Interviewer: The target is a DUF2141 domain-containing protein from Flavobacteriaceae.

Target sequence: MKTLSIIAATLLMSFITNAQNKGDLIISFEDLENSKGEIYIALYEKDNFLRQPTKTNILEVKADNNQVTLNDVTYGEYAISVFQDLNGNKQFDMKDNQMPAEPWAMSGNVNPMQMPTWNDAKFTFDTASKTIPLKL

Starting minibinder: SAKKGRKLSKREKLLPVLEFALMLFKDIGKLSKKEVKERFEEIKKMSEKEIEKLVKEMMKELMKEKPKKGDFFPRVIMAPVMSFLAAD

Co-folded model of the target and the binder:
């Protein structure tokens, strides 16, 4: 009964592929001190850390909106950088380049007195859903 | 007592920031890989004041980059680096 064996092998491969490779990465912003503007989010892999991000997103800050979900993220190692634009200027005006340090955060345990490194910022994503809390 | 926590000189802080800026210029297509290599060799010979001016000019130019299709937002990439540069 070769037909039954082919069907079983096909189903097994489909199951393995779907169960092993992607999930939802949730970024939550606990205790936001500033409920305004937009939060810019960058997701990095090792080879593009602080380069062109693998994924980006924007969260418009509202009273009932403190999370962003990045869908279909392949399991692996990542780092996250976030920045809150308090003045709502989506276009960064260079005359305001002396701007105060607006809120930012990274995943992991990054020392702000040092150049950020991959090893300090990285985390493992290997579940169907994982929440990374960040504090701005 | 021999911890690696000594205060970085201005040059030691500026060079990693300049490297960061050069790599971003490459990523957005303003410099080629070859040009980045050439700039690194030139920078080794530059004074601290020249490096500081170049870093400021490059970071200012990167700040002009707007969100666009493909989701490149230099501010998100630059914020931790600017915080490091501003740290005393």
């Amino acid at each position: 009964m070769k037909t039954l064996s082919i069907i079983a092998a096909t189903l097994l491969m489909s199951f393995i592929t779907n169960a092993q490779n992607k999930g939802d990465l949730i970024i939550s912003f606990e205790d936001l001190e500033n409920s305004k503007g937009e939060i810019y989010i960058a997701l990095y892999e090792k080879d593009n850390f602080l380069r062109q991000p693998t994924k980006t997103n924007i969260l418009e800050v509202k009273a009932d909106n403190n999370q962003v979900t990045l869908n279909d993220v392949t399991y692996g190692e990542y780092a996250i950088s976030v920045f809150q634009d308090l003045n709502g200027n989506k276009q960064f005006d260079m005359k305001d380049n002396q701007m105060p340090a607006e809120p930012w955060a990274m995943s992991g345990n990054v020392n702000p007195m040092q150049m950020p490194t991959w090893n300090d910022a990285k985390f493992t994503f290997d579940t169907a859903s994982k929440t990374i809390p960040l504090k701005l | 007592s021999a911890k690696k926590g000594r205060k970085l000189s201005k040059r030691e802080k500026l060079l990693p920031v300049l490297e960061f800026a050069l790599m971003l210029f490459k990523d957005i297509g303003k410099l080629s890989k070859k040009e980045v290599k050439e700039r690194f060799e030139e920078i080794k010979k530059m004074s601290e004041k020249e490096i500081e001016k170049l870093v400021k000019e490059m970071m200012k130019e990167l700040m002009k980059e707007k969100p666009k299709k493909g989701d490149f937002f230099p501010r998100v990439i630059m914020a931790p680096v600017m915080s490091f540069l501003a740290a005393d």

All structures and binding effects here are computed, not measured.

The first variant of the binder is p.Met63Lys/p.Gly70Asp/p.Phe72Pro/p.Val76Ala. Met63 meets target Phe92, Gly70 has no stable partner, Phe72 grazes target Gln52, and Val76 sits among target Tyr40, Ala42, Ser81 and Phe83. Do these edits favour binding or disfavour it?

Designer: They strongly disfavour it in the prediction, and no reliable complex emerges. Shrinking Val76 and charging position 63 may weaken hydrophobic packing, but the four effects cannot be separated.

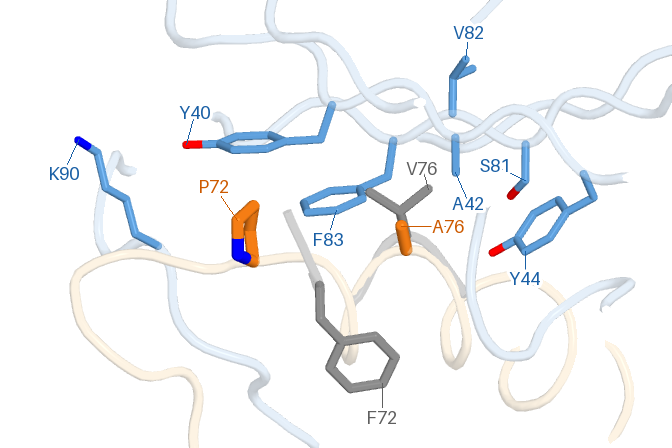
Binder edits p.Val76Ala/p.Phe72Pro with target Tyr40, Ala42, Ser81 and Phe83; old side chains are gray, new ones orange and target residues blue. Each close-up shows one of several predicted models, with close polar atoms joined by dashes; the text counts only contacts that most of the models share.

Interviewer: Binder Lys26 lies near another positive charge, target Arg51. Is p.Lys26Glu likely to harm binding?

Designer: No, it is likely neutral. Glu26 only brushes Arg51, so removing the repulsion seems insufficient by itself. The starting design stays.

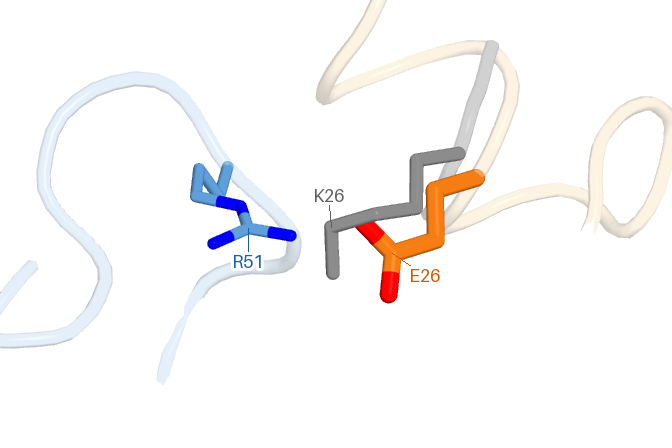
Binder edit p.Lys26Glu beside target Arg51.

Interviewer: In the binder's fourth helix, Phe72 grazes target Gln52, Ile77 meets target Leu50 and Pro53, Pro80 meets target Trp104, Met106 and Pro116, and Met82 meets target Met99. What is expected of p.Phe72Pro/p.Ile77Asp/p.Pro80Ala/p.Met82Lys?

Designer: Binding is likely much impaired relative to the start. The binder cannot be placed with confidence, perhaps because two hydrophobic contacts become charged while the proline ring at 80 disappears.

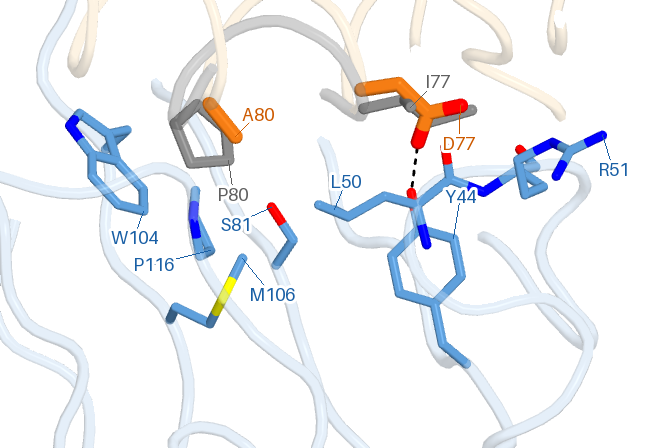
Binder edits p.Pro80Ala/p.Ile77Asp with target Leu50, Trp104, Met106 and Pro116.

Interviewer: With p.Ile77Glu/p.Ser83Gly, the binder gives up that same isoleucine and a serine hydrogen-bonded to target Trp104. Is binding favoured or disfavoured?

Designer: Neither, the prediction suggests, so the pair is not kept. Glu77 still meets target Leu50 and hydrogen-bonds to target Tyr44, while Gly83 only skims target Pro112. A gain and a loss may cancel.

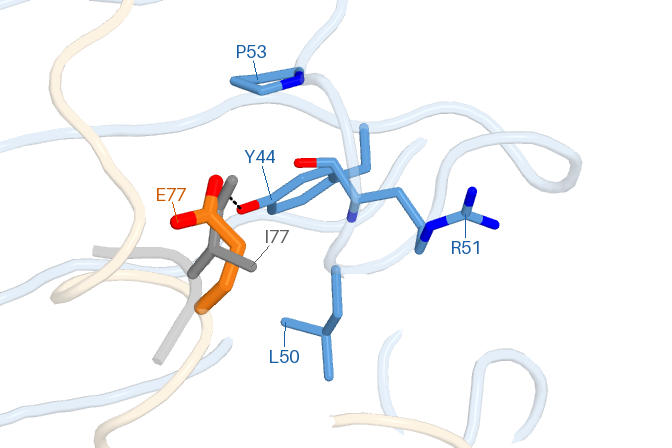
Binder edit p.Ile77Glu with target Tyr44, Leu50, Arg51 and Pro53.

Interviewer: Binder Leu24 brushes target Leu50 and Arg51, and Phe73 rests on target Tyr40, Thr56 and Ile58. Binder Ala79 and Ser83 meet target Trp104, with Ala79 also against target Phe83. Is p.Leu24Asp/p.Phe73Ser/p.Ala79Leu/p.Ser83Leu likely to be harmful?

Designer: Yes, likely very harmful. There is no dependable bound structure to inspect. Losing an aromatic ring and crowding the tryptophan with leucines are both plausible causes.

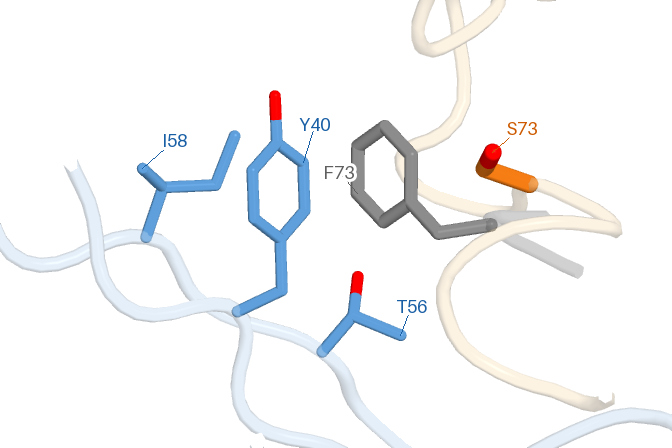
Binder edit p.Phe73Ser with target Tyr40, Thr56 and Ile58.

Interviewer: Next is p.Glu61Pro/p.Lys66Leu/p.Val76Asn/p.Ile77Val. Glu61 has no lasting contact, Lys66 grazes target Gln91, Val76 nestles against the target's strands with its backbone hydrogen-bonded to Ser81, and Ile77 meets target Leu50 and Pro53. How should it compare with the start?

Designer: Binding is likely greatly impaired. The binder shifts, and although Val77 retains target Leu50, Asn76 loses the close packing and the hydrogen bond. A polar amide probably suits that largely hydrophobic patch poorly, and Pro61 may also distort the third helix.

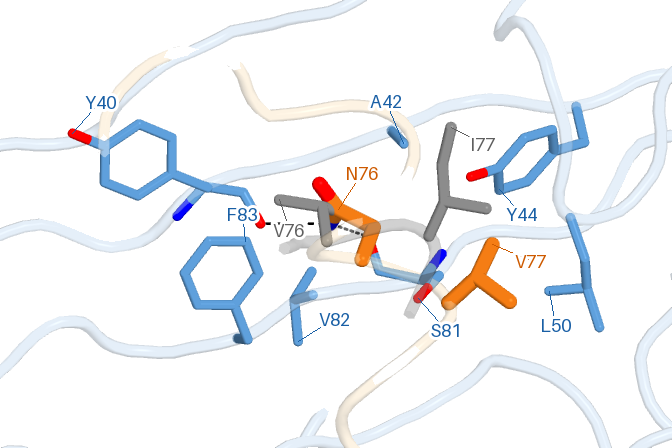
Binder edits p.Val76Asn/p.Ile77Val with target Tyr40, Leu50, Ser81 and Phe83.

Interviewer: Does p.Ile77Gln alone, replacing the isoleucine against target Leu50 and Pro53, favour binding or disfavour it?

Designer: It favours predicted binding, and this becomes the best design so far. Gln77 lies against target Leu50 and Tyr44, hydrogen-bonding to that tyrosine and to the backbone of target Arg51. Its amide can both donate and accept hydrogen bonds, which probably satisfies polar groups that isoleucine cannot.

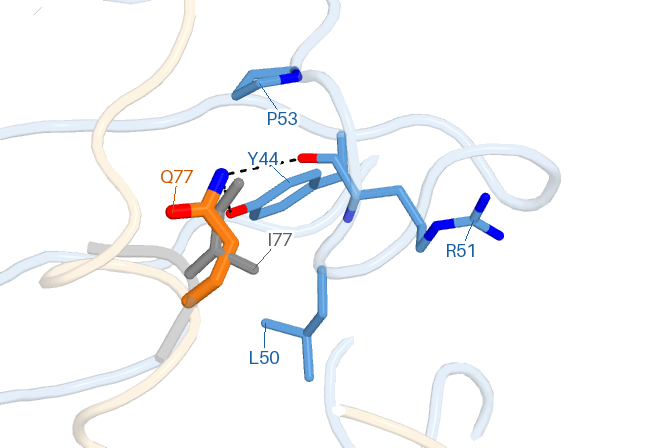
Binder edit p.Ile77Gln with target Tyr44, Leu50, Arg51 and Pro53.

Interviewer: In that design, binder Asp27 forms a salt bridge with target Arg51. Is p.Asp27Gln likely to hurt?

Designer: Yes, it is likely harmful. Gln27 touches Arg51 and hydrogen-bonds to the side chain and backbone of target Gln52, but these neutral contacts apparently do not repay the lost charge pair.

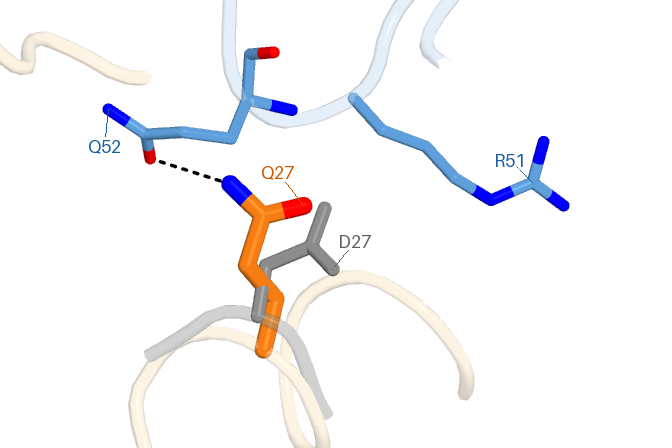
Binder edit p.Asp27Gln with target Arg51 and Gln52.

Interviewer: The variant p.Asp27Asn/p.Pro67Tyr/p.Asp71Ser/p.Ala79Pro changes that aspartate too. Pro67 has no stable partner, Asp71 skims target Pro53 and Thr56, and Ala79 meets target Trp104. What is the expected outcome?

Designer: Binding is likely far weaker than for the best design so far, with no trustworthy placement. Asparagine cannot supply the salt bridge, and proline at 79 may disrupt the fourth helix, though neither edit is isolated.

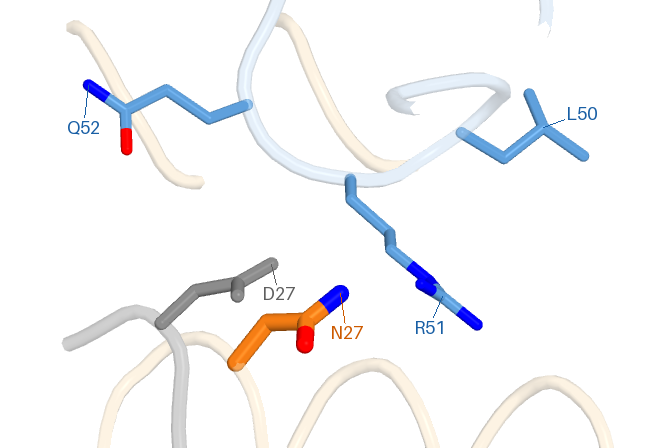
Binder edit p.Asp27Asn with target Leu50, Arg51 and Gln52.

Interviewer: Binder Phe72 now lies along target Arg51, Gln52 and Pro53, while Pro80 meets target Trp104, Met106 and Pro116. Does p.Phe72Leu/p.Pro80Ala favour binding or disfavour it?

Designer: It is predicted to disfavour it heavily. The binder docks differently, with Leu72 making no sustained contact and Ala80 against target Phe92. Either ring, or both, may help set the orientation.

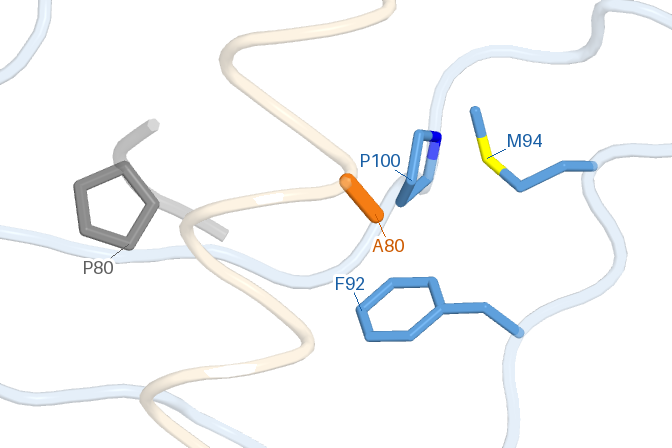
Binder edit p.Pro80Ala with target Phe92, Met94 and Pro100, the old binder laid onto the new pose.

Interviewer: Binder Leu24 lightly touches target Leu50, and Lys26 remains near target Arg51. Is p.Leu24Gln/p.Lys26Glu likely to be harmful?

Designer: No, likely beneficial, and both edits join Gln77 in the best design so far. Gln24 hydrogen-bonds to the backbone of Leu50, and Glu26 forms a salt bridge with Arg51. Since Glu26 alone changes little in the starting design, Gln24 may supply the gain or, with Gln77, hold this target loop where the charges can pair.

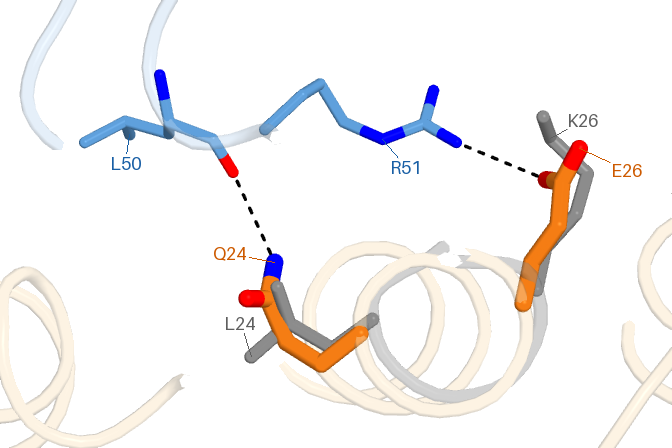
Binder edits p.Leu24Gln/p.Lys26Glu with target Leu50 and Arg51.

Interviewer: Binder Arg75 rests on target Phe83 and forms salt bridges with target Asp85 and Glu102. How is p.Arg75Leu expected to compare?

Designer: Binding is likely comparable, so the edit is not adopted. Leu75 fits against target Phe83, Gln91 and Phe92, and hydrophobic packing seems to offset the lost salt bridges.

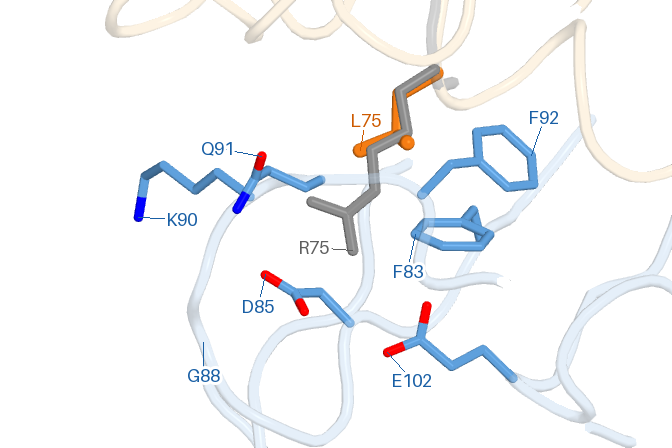
Binder edit p.Arg75Leu with target Phe83, Asp85, Gln91, Phe92 and Glu102.

Interviewer: Binder Pro16 leans on target Met115, while Asp27 pairs with target Arg51 and contacts the neighbouring Gln52. Does p.Pro16Ala/p.Asp27Trp favour binding or disfavour it?

Designer: It sharply disfavours modelled binding. Ala16 hardly reaches Met115. Trp27 spreads over target Arg51, Gln52 and Pro53 without a salt bridge, and binder Phe72 loses hold of the first two. The missing charge fits the other results at 27, but Ala16 may contribute.

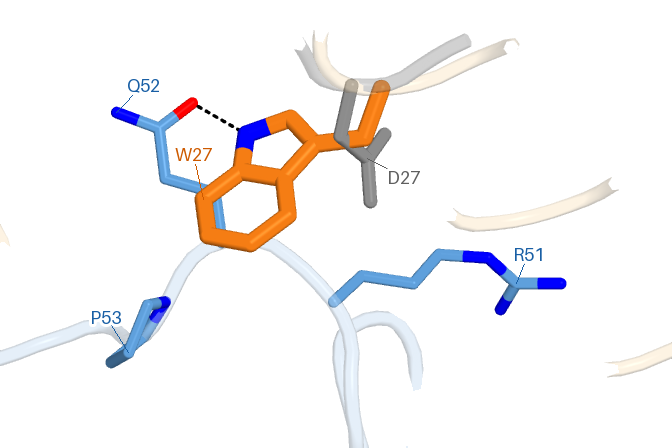
Binder edit p.Asp27Trp with target Arg51, Gln52 and Pro53.

Interviewer: Binder Pro16, Met23 and Met63 meet target Met115, Arg51 and Phe92 respectively, and Phe72 lies along the target's Arg51 loop. Is p.Pro16Gly/p.Met23Glu/p.Met63Gln/p.Phe72Glu likely to damage binding?

Designer: Yes, likely severely. Glu23 still touches Arg51 and Gln63 hydrogen-bonds to the Phe92 backbone, but Gly16 and Glu72 make only glancing contacts. The binder shifts, and its Arg75 loses target Phe83 and Glu102. Removing so much hydrophobic surface together probably loosens the fit.

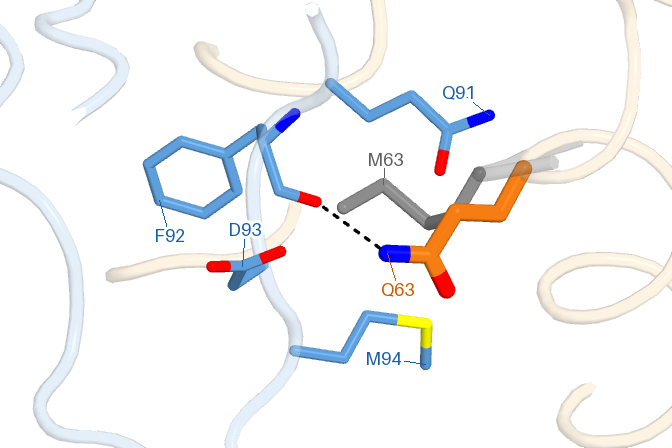
Binder edit p.Met63Gln with target Gln91, Phe92, Asp93 and Met94.

Interviewer: Take p.Phe72Tyr/p.Ala79Leu, with Phe72 on that same loop and Ala79 against target Trp104. What is expected relative to the best design so far?

Designer: Binding is likely impaired. Tyr72 has no lasting contact. Leu79 reaches target Phe83, Pro100, Glu102 and Trp104, yet binder Phe73 loses target Phe83 and binder Val76 loses target Tyr40. The leucine may wedge its neighbours away, though the tyrosine could also be responsible.

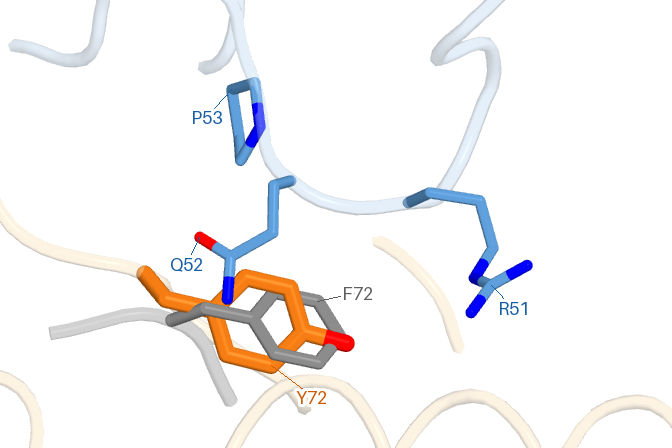
Binder edit p.Phe72Tyr with target Arg51, Gln52 and Pro53.

Interviewer: Binder Lys69 has no regular partner on the target. Does p.Lys69Arg favour binding or disfavour it?

Designer: Neither, it seems from the prediction, and lysine stays. Arg69 finds no partner either, and a swap that preserves charge there probably matters little.

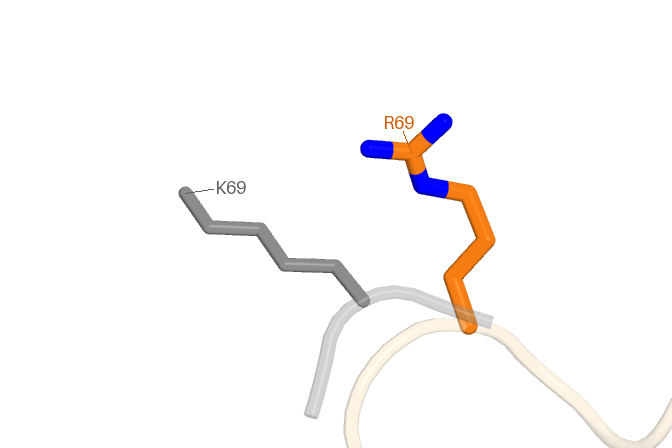
Binder edit p.Lys69Arg, with no target residue near enough to draw.

Interviewer: Consider p.Arg39Lys/p.Lys66Tyr/p.Pro67Lys/p.Arg75Leu. Arg39 and Pro67 lack stable target contacts, Lys66 grazes target Asn89, and Arg75 engages target Phe83, Asp85 and Glu102. Is this likely to be harmful?

Designer: No, likely beneficial, and all four edits are kept. Leu75 lies against target Phe83 and Phe92, Lys67 brushes target Gln91, and Lys39 and Tyr66 have no lasting partners. The binder shifts, bringing Phe72 onto target Tyr40 and Lys90, and Phe73 onto target Thr56. Leu75 alone appears neutral, so the gain may come from this reseating, but the contacts do not reveal which edits cause it.

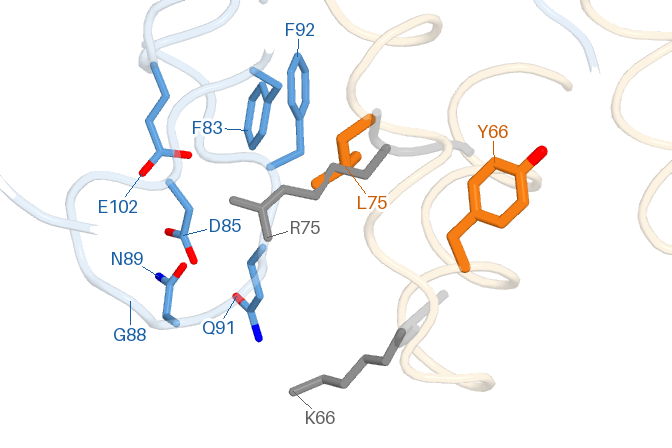
Binder edits p.Arg75Leu/p.Lys66Tyr with target Phe83, Asp85, Asn89, Phe92 and Glu102.

Interviewer: Which design is best overall?

Designer: The one carrying p.Leu24Gln/p.Lys26Glu/p.Arg39Lys/p.Lys66Tyr/p.Pro67Lys/p.Arg75Leu/p.Ile77Gln. Its predicted binding is far better than the start's, and its interface is modelled with confidence.

Final sequence: SAKKGRKLSKREKLLPVLEFALMQFEDIGKLSKKEVKEKFEEIKKMSEKEIEKLVKEMMKELMKEYKKKGDFFPLVQMAPVMSFLAAD

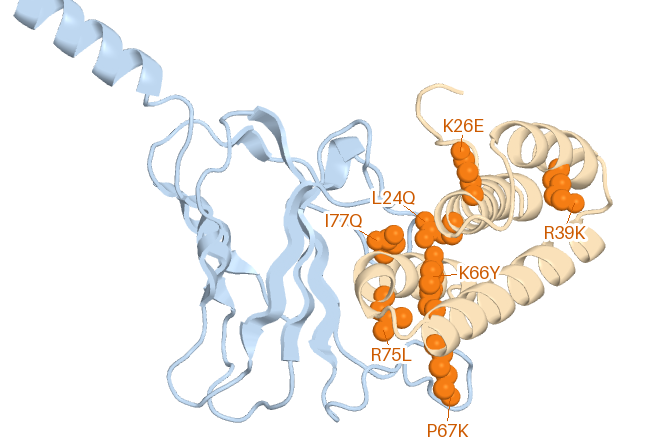
The whole final complex, with the target pale blue, the binder pale orange and side chains that differ from the start as orange spheres.

Interviewer: What does this target want from a binder?

Designer: The predictions favour a mostly hydrophobic helix across the target's strands. Binder Phe72 and Phe73 supply aromatic rings around target Tyr40, and Val76 offers a compact nonpolar side chain by target Ala42 and Ser81. Small Ala79 and Pro80 fit against target Trp104. Position 75 accepts arginine or leucine against target Phe83, while 77 favours glutamine, which reaches target Tyr44 and the nearby loop backbone.

At the target's Leu50 and Arg51, they favour polar partners from the binder's first helix: an amide at 24 and acids at 26 and 27, beside Met23. Nonpolar contacts complete the interface, with binder Pro16, Phe20, Val81 and Phe84 around target Met115, and binder Met63 on target Phe92.

They argue against removing the charge at 27, even in exchange for hydrogen bonds. Less certainly, because those edits come in groups, they discourage replacing the rings at 16, 72, 73 and 80, making 76 smaller or polar, enlarging 79, or adding prolines within helices.